# Fitting an antibody to the helical face of a HEPN domain

An aspartate sat at the centre of this site, on a helix of a HEPN domain-containing protein from Methanomicrobiales. Both chains of the starting antibody Fv reached it: the heavy chain with a serine, the light chain with a lysine and a tyrosine.

Target sequence: MTDYEEIGDRWIKQAVHDLQIAEKNLSIAGFDSAAFYSHQSVEKLLKGLISVSGRSIPRTHDLERLGVLLECPDEILPDLIDLMGDYQTSRYPDMSEVIPCEYYTEAIARDRIRKAQKIFAVLLYPDGSNP

Starting antibody: VH: QVQLTESGPGLVAPSQSLSITCTVSGFSLTSFNMHWVRQPPGKGLEWLVVINYNGSTAYNSALKSRLSISKDNSKSQVFLKMNSLQTDDTAMYYCARGISMSYWGQGTTLTVSS VL: DIELTQSPATLSVTPGDSVSLSCRASQSVYFLLHWYQQKSHESPRLLIKYITILASGIPSRFSGSGSGTDFTLSINSVETEDFGMYFCQQDQSNTRTFGGGTKLEIK

Structure prediction before any mutation:
Amino acid sequence: MTDYEEIGDRWIKQAVHDLQIAEKNLSIAGFDSAAFYSHQSVEKLLKGLISVSGRSIPRTHDLERLGVLLECPDEILPDLIDLMGDYQTSRYPDMSEVIPCEYYTEAIARDRIRKAQKIFAVLLYPDGSNP
Amino acid sequence: QVQLTESGPGLVAPSQSLSITCTVSGFSLTSFNMHWVRQPPGKGLEWLVVINYNGSTAYNSALKSRLSISKDNSKSQVFLKMNSLQTDDTAMYYCARGISMSYWGQGTTLTVSS
Amino acid sequence: DIELTQSPATLSVTPGDSVSLSCRASQSVYFLLHWYQQKSHESPRLLIKYITILASGIPSRFSGSGSGTDFTLSINSVETEDFGMYFCQQDQSNTRTFGGGTKLEIK
Repeated sequence: MTDYEEIGDRWIKQAVHDLQIAEKNLSIAGFDSAAFYSHQSVEKLLKGLISVSGRSIPRTHDLERLGVLLECPDEILPDLIDLMGDYQTSRYPDMSEVIPCEYYTEAIARDRIRKAQKIFAVLLYPDGSNP
Repeated sequence: QVQLTESGPGLVAPSQSLSITCTVSGFSLTSFNMHWVRQPPGKGLEWLVVINYNGSTAYNSALKSRLSISKDNSKSQVFLKMNSLQTDDTAMYYCARGISMSYWGQGTTLTVSS
Repeated sequence: DIELTQSPATLSVTPGDSVSLSCRASQSVYFLLHWYQQKSHESPRLLIKYITILASGIPSRFSGSGSGTDFTLSINSVETEDFGMYFCQQDQSNTRTFGGGTKLEIK
């Protein structure tokens, strides 16, 4: 028997923590780690929301696929796509010609965190119009 | 199928100790966090303690010196102990399951009175 | 500890009214803010988790909003079964805390 709500709660709580870690890494110039945790926070949030809705979590790191499955608002789909590459690029020095600690700048890290924060706000706390 | 049932002494004299038990069914204590929460008559909810699925714990800061929590996974039981009871410890005591406390027992009343 | 302050303490309304209940945190709880309902002589019931997500079986007339330190539970068109106590609760700290509660009562 699978308790999708408890599983989803584990993923969402960790997602919120990962976003906080991404923000802390920015303040200590850990720009590659800030980008990694930006990606991870969003992946975990999407998976947690899928699970809370009573569905099994797909085994994928593809944020666009996860967003489509959740029927995410169109306004965040470009941000999901922009974050998708950071899973491998931020962690594996042999996955590109530029090692992560040299590729990720402060500007890139701030951009990734801003996108993750926007995705969290849209999905957990929709801004805006009253019904 | 998920059930949580609290049981305790009902009435206890001041300065004595409380021991209450949450007996669970329909799930394993190795898979869920368990909480104790109390509610004095006519007042709000006060979180007391959690025991995580792995046995680690966290306590209400104001009550930490008087509380202990333990569990027996094989008996499906969670135990709350509170020392040095006072009249303002009179409350309904609940156990609750999960990270988001989505399942609650019916509660057991403790009255602390001379 | 993170203190949660709920206001008002009591809210008297007629069925059909729409209402908002406030919860303020002494420091950021990020998205880890939950709402519970407790009807007379019943155990608490989880209503909303993570500010906005309705728990299983909760009617869509309930909604949550807010950010960081300032949160709102809204009930669109209160029904007679909605009268009771409402509590917010934070899970950002390992030491969880509840707000003091808002009593929703019939006018």

That aspartate was target D9, with numbering sequential along each chain rather than by an antibody scheme. Every structure and effect on binding described here was computed, not measured.

## The acidic stretch around target D9

The first variant was heavy-chain I99G, in CDR-H3. The isoleucine lay against target E6, D9 and R10, and its backbone hydrogen-bonded to E6. The substitution left the predicted hold on the target far looser than at the start, and no reliable complex emerged. Glycine probably both removed packing surface and made the loop more flexible.

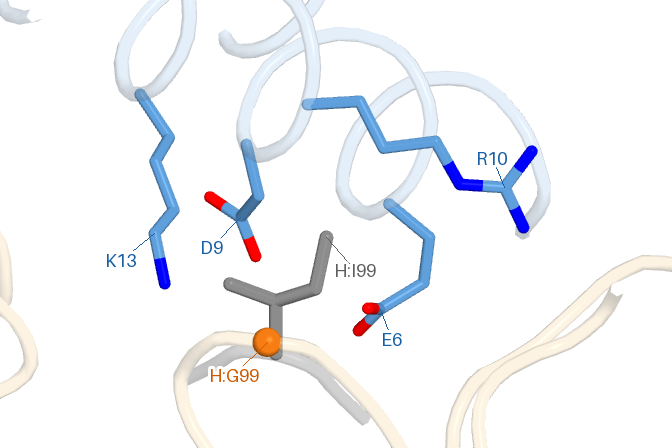
Heavy-chain I99G beside target E6, D9, R10 and K13, with the old side chain gray, the new one orange and target residues blue. Throughout, dashed lines are the polar contacts of just the one model drawn; the text counts only contacts that most of the models share.

Heavy-chain F32H changed a CDR-H1 ring that rested on target D3 and E6: predicted binding held about steady. Histidine kept the E6 contact and hydrogen-bonded to D3, apparently an even trade of packing for polarity. The starting design remained the running best.

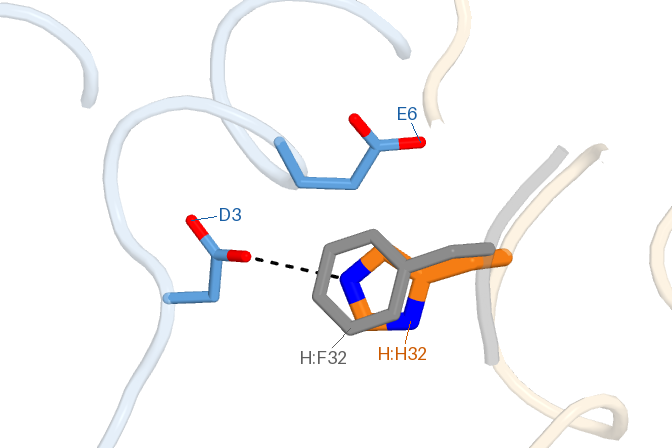
Heavy-chain F32H beside target D3 and E6.

Light-chain K49A replaced a framework lysine that formed salt bridges with target E5 and D9. Predicted binding was severely impaired, and the antibody could not be placed with confidence. Alanine has neither the charge nor the reach to pair with these acids, which likely explained the loss.

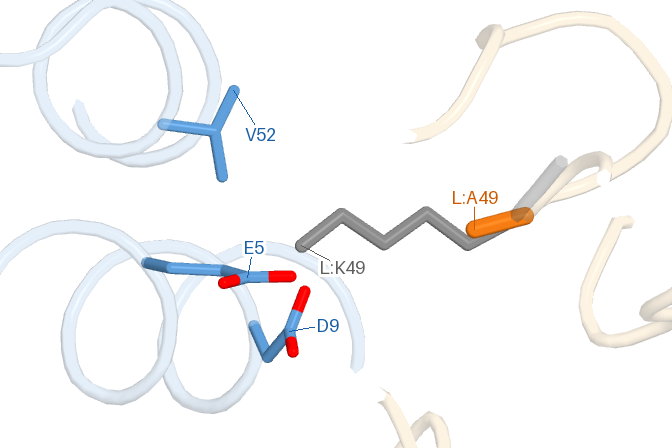
Light-chain K49A with target E5, D9 and V52.

## The CDR1 loops along the helix

Heavy-chain F32Y + light-chain Y30W altered the ring over target D3 and E6, along with a CDR-L1 tyrosine that touched target V16 and Q20 and hydrogen-bonded to E23. The pair left the modelled hold tighter and became the running best. The new tyrosine kept its predecessor's packing and added a hydrogen bond to D3. The tryptophan gave up the E23 bond but spread across target V16, L19, Q20 and E23. Either change could have helped.

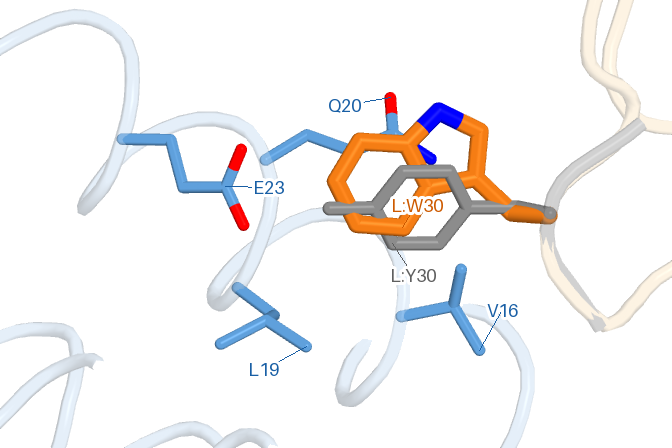
Light-chain Y30W with target V16, L19, Q20 and E23.

Next came heavy-chain Y32R + light-chain L32Y, replacing that new tyrosine and a leucine lying against target K13 and V16: computed binding deteriorated sharply. With no dependable structure, the contacts could not show which substitution was responsible.

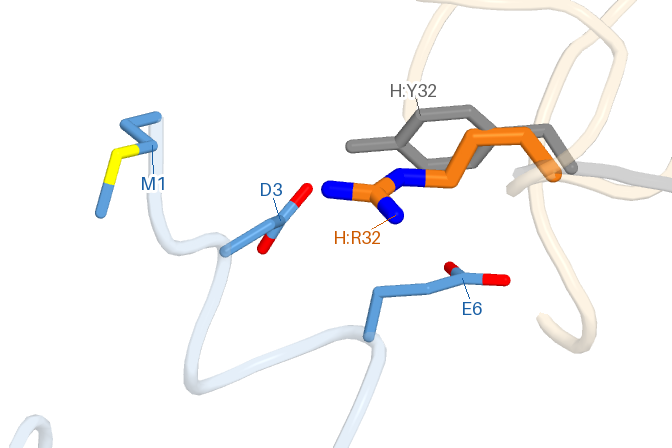
Heavy-chain Y32R near target M1, D3 and E6.

Heavy-chain Y53F + light-chain F31L changed a CDR-H2 tyrosine that grazed target R10 and a phenylalanine nestled among target V16, F120, L124 and Y125. Predicted binding was impaired. Heavy-chain F53 still grazed R10, while the leucine no longer reached Y125. Light-chain L32 and S67 also lost touch with target K13 and Y125, respectively. Leucine may have covered this hydrophobic patch less well than a ring.

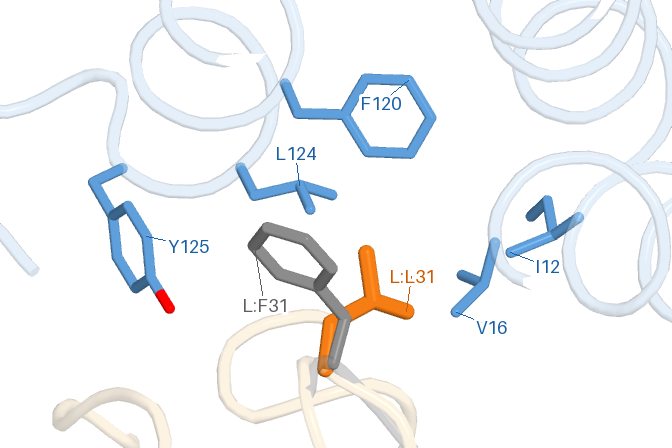
Light-chain F31L among target I12, V16, F120, L124 and Y125.

Light-chain F31Y, made alone, added a hydroxyl to the ring in the same patch. It left the predicted grip tighter and was carried forward. Tyrosine touched the same target residues, while light-chain K49 lost its bridge to target E5 and light-chain S67 its contact with Y125. The contacts did not explain the gain.

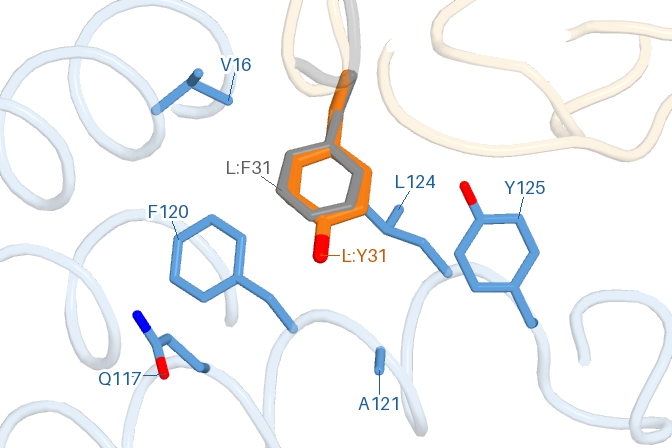
Light-chain F31Y among target V16, F120, L124 and Y125.

Light-chain W30Y + T52S reverted the tryptophan spanning target V16 to E23 and trimmed a CDR-L2 threonine that met target L124 and Y125: modelled binding held roughly level, and neither was kept. Tyrosine touched Q20 and regained the E23 hydrogen bond. Serine preserved the threonine's bond to the L124 backbone but leaned on target P126. Unless the two changes offset each other, tryptophan's broader coverage was probably worth little.

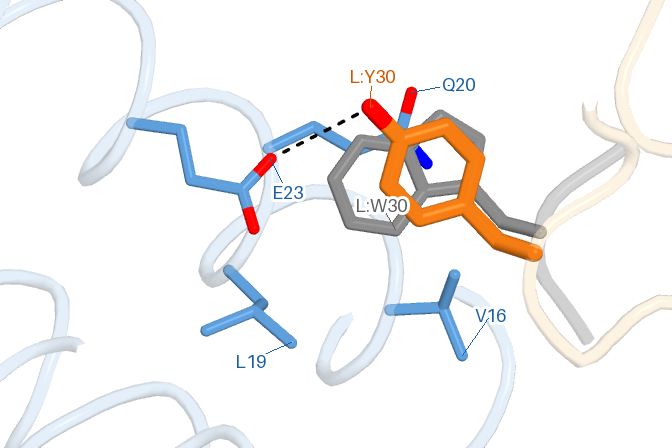
Light-chain W30Y with target V16, L19, Q20 and E23.

## The charged centre and its flanks

Heavy-chain S100K + light-chain L32I replaced the serine hydrogen-bonded to target D9 and the leucine against target K13 and V16. Binding was predicted to be greatly impaired. Isoleucine kept the leucine's partners. The new lysine formed a salt bridge with D9, but light-chain K49 lost its own and paired with target E5. The lysines may have competed for one acid, a reminder that a new salt bridge can cost an existing one.

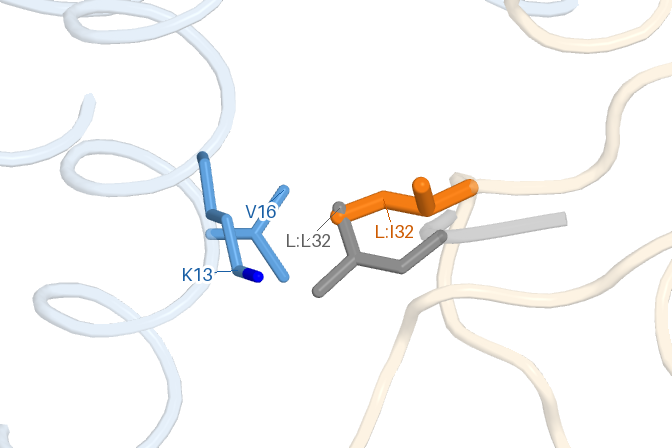
Light-chain L32I beside target K13 and V16.

Heavy-chain R97K + light-chain S56H exchanged an arginine salt-bridged to target D3 and a serine at the fringe of target E5. They left the computed hold much as it was and were not retained. Lysine maintained the bridge and histidine hardly met E5, suggesting that either positive side chain could serve D3.

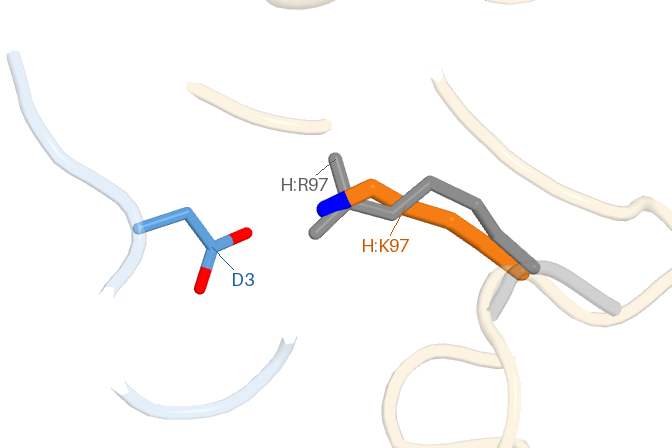
Heavy-chain R97K beside target D3.

Light-chain L32I + Y50L revisited the leucine at target K13 and V16 and removed a CDR-L2 tyrosine that hydrogen-bonded to target D9 and pressed against D9 and I12: predicted binding fell steeply. Isoleucine again kept its contacts, whereas the new leucine reached only I12. Losing D9 was a plausible cause, but L32I had now appeared in two large losses and could not be cleared.

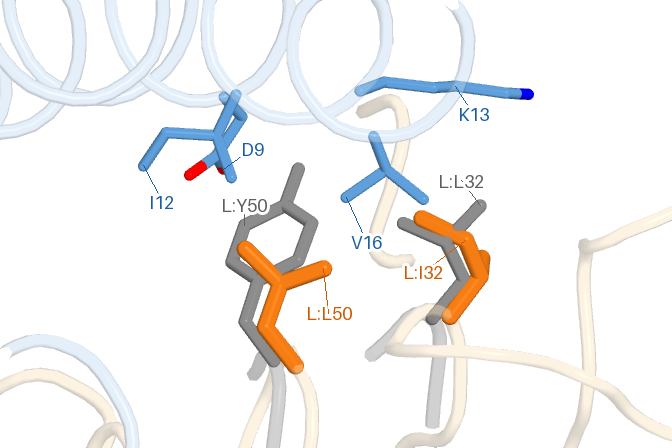
Light-chain Y50L + L32I with target D9, I12, K13 and V16.

Light-chain Y31M + R96Y replaced the ring in the hydrophobic patch and a CDR-L3 arginine close to the similarly charged target K13. Modelled binding was heavily impaired. Methionine reached target I12 and L45 but left Y125, and light-chain T52 lost its packing against L124 and Y125. The new tyrosine only brushed K13. Any relief of charge repulsion was seemingly outweighed, perhaps by the rearranged patch.

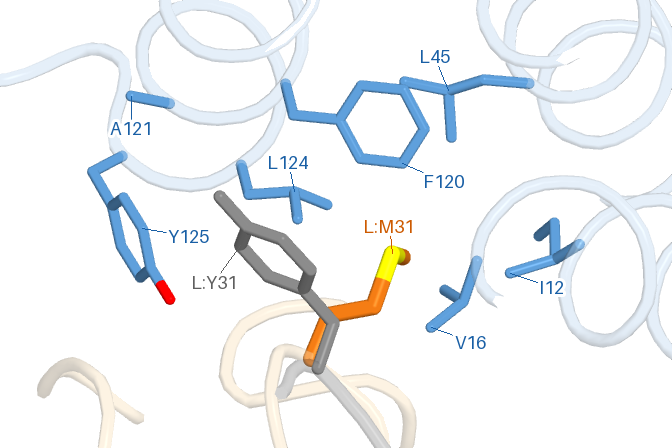
Light-chain Y31M among target I12, V16, L45, F120, L124 and Y125.

Heavy-chain Y32R + light-chain W30R put arginines in place of the rings over target D3 and E6 and over target V16, L19, Q20 and E23. They left the predicted hold far looser, despite forming salt bridges with D3 and E23. The heavy-chain arginine sat near the positive target R10, and the light-chain one surrendered the tryptophan's packing. Exposed salt bridges often contribute little and may not have repaid these costs.

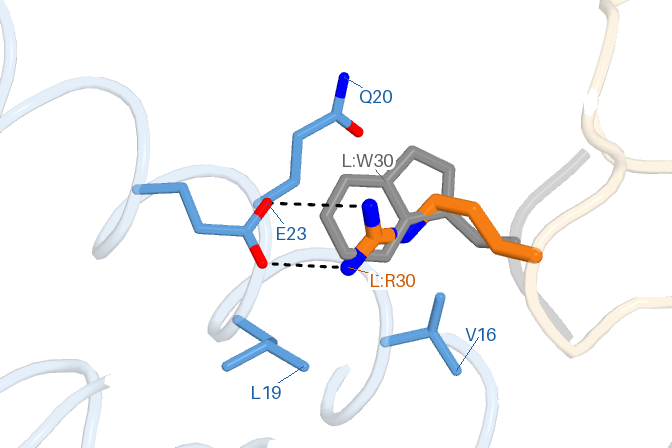
Light-chain W30R with target V16, L19, Q20 and E23.

## The heavy-chain loops over target E6 and R10

Heavy-chain Y32G + Y53V removed the ring on target D3 and E6 and another now resting on target R10: computed binding stayed about the same, and the running best stood. Glycine merely skimmed E6 and R10, and valine scarcely reached R10. Both rings seemed dispensable, although regained bonds from light-chain K49 to target E5 and from light-chain Y50 to the D9 backbone may have compensated.

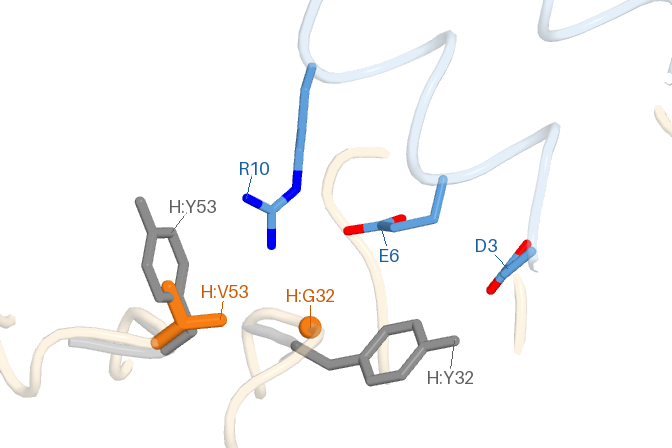
Heavy-chain Y32G + Y53V with target D3, E6 and R10.

Heavy-chain I99T + S100T changed the isoleucine against target E6, D9 and R10 and the serine bonded to D9. Predicted binding was improved, and both joined the running best. Heavy-chain T99 kept the backbone bond to E6 and the contact with D9, and added a side-chain hydrogen bond to E6. Its neighbour T100 still bonded to D9. Threonine branches at its beta carbon like isoleucine but carries a hydroxyl, which likely suited this acidic surface. Neither substitution was tested alone.

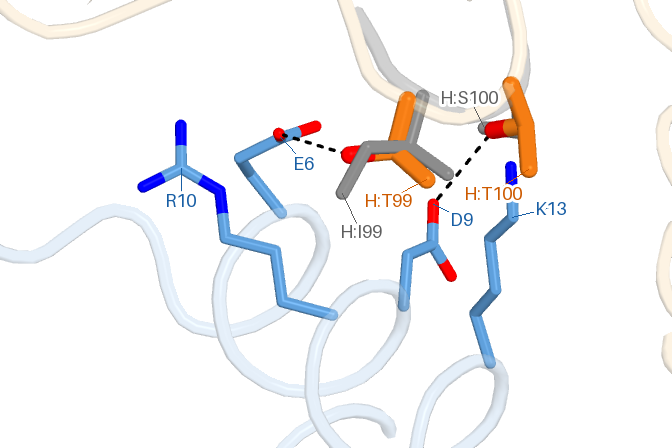
Heavy-chain I99T + S100T with target E6, D9, R10 and K13.

Heavy-chain T99R + light-chain Y50H replaced the threonine bonded to target E6 and the tyrosine against target D9 and I12. The pair left the expected hold much weaker, with no trustworthy bound arrangement. Crowding by arginine or loss of the tyrosine's packing could have been responsible.

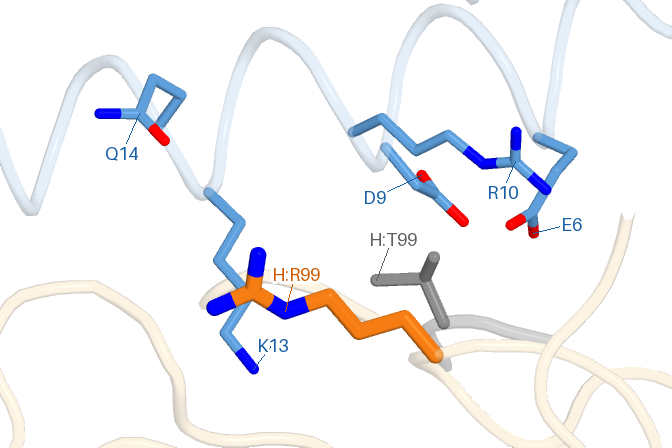
Heavy-chain T99R, laid onto the earlier design's pose, with target E6, D9, R10, K13 and Q14.

Heavy-chain T99Y swapped the same threonine, at target E6 and D9, for a large ring: predicted binding deteriorated. Tyrosine kept the backbone bond to E6, lost the side-chain one and extended to target K13, whose salt bridge with light-chain D91 disappeared. Its bulk probably disturbed that neighbouring pair.

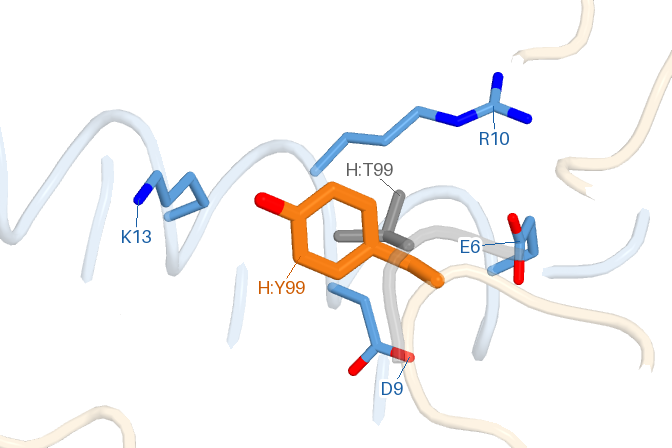
Heavy-chain T99Y with target E6, D9, R10 and K13.

## The interface as a whole

The best design combined heavy-chain F32Y + I99T + S100T with light-chain Y30W + F31Y. It had a confidently modelled interface and was predicted to bind far better than the start.

Final antibody: VH: QVQLTESGPGLVAPSQSLSITCTVSGFSLTSYNMHWVRQPPGKGLEWLVVINYNGSTAYNSALKSRLSISKDNSKSQVFLKMNSLQTDDTAMYYCARGTTMSYWGQGTTLTVSS VL: DIELTQSPATLSVTPGDSVSLSCRASQSVWYLLHWYQQKSHESPRLLIKYITILASGIPSRFSGSGSGTDFTLSINSVETEDFGMYFCQQDQSNTRTFGGGTKLEIK

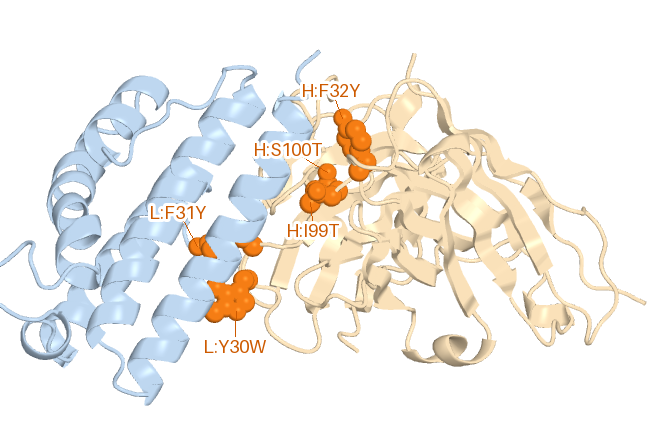
The final complex, with the target pale blue, the antibody pale orange and side chains that differ from the start as orange spheres.

Around target E6 and D9, the predictions favored compact, beta-branched side chains at heavy-chain 99, with threonines at both 99 and 100 doing best. They also favored lysine at light-chain 49 and, on evidence from paired substitutions, tyrosine at light-chain 50 and leucine at light-chain 32. The hydrophobic patch of target V16, F120, L124 and Y125 preferred an aromatic ring at light-chain 31, especially tyrosine. The edges were more permissive, accepting arginine or lysine at heavy-chain 97, tryptophan or tyrosine at light-chain 30, and several residues at heavy-chain 32.

The predictions argued against glycine or bulky residues at heavy-chain 99 and against removing the light-chain 49 lysine. They also discouraged adding positive charge simply because an acid lay nearby: every variant that put lysine or arginine in place of a neutral residue was predicted to bind far worse, though each carried a second substitution.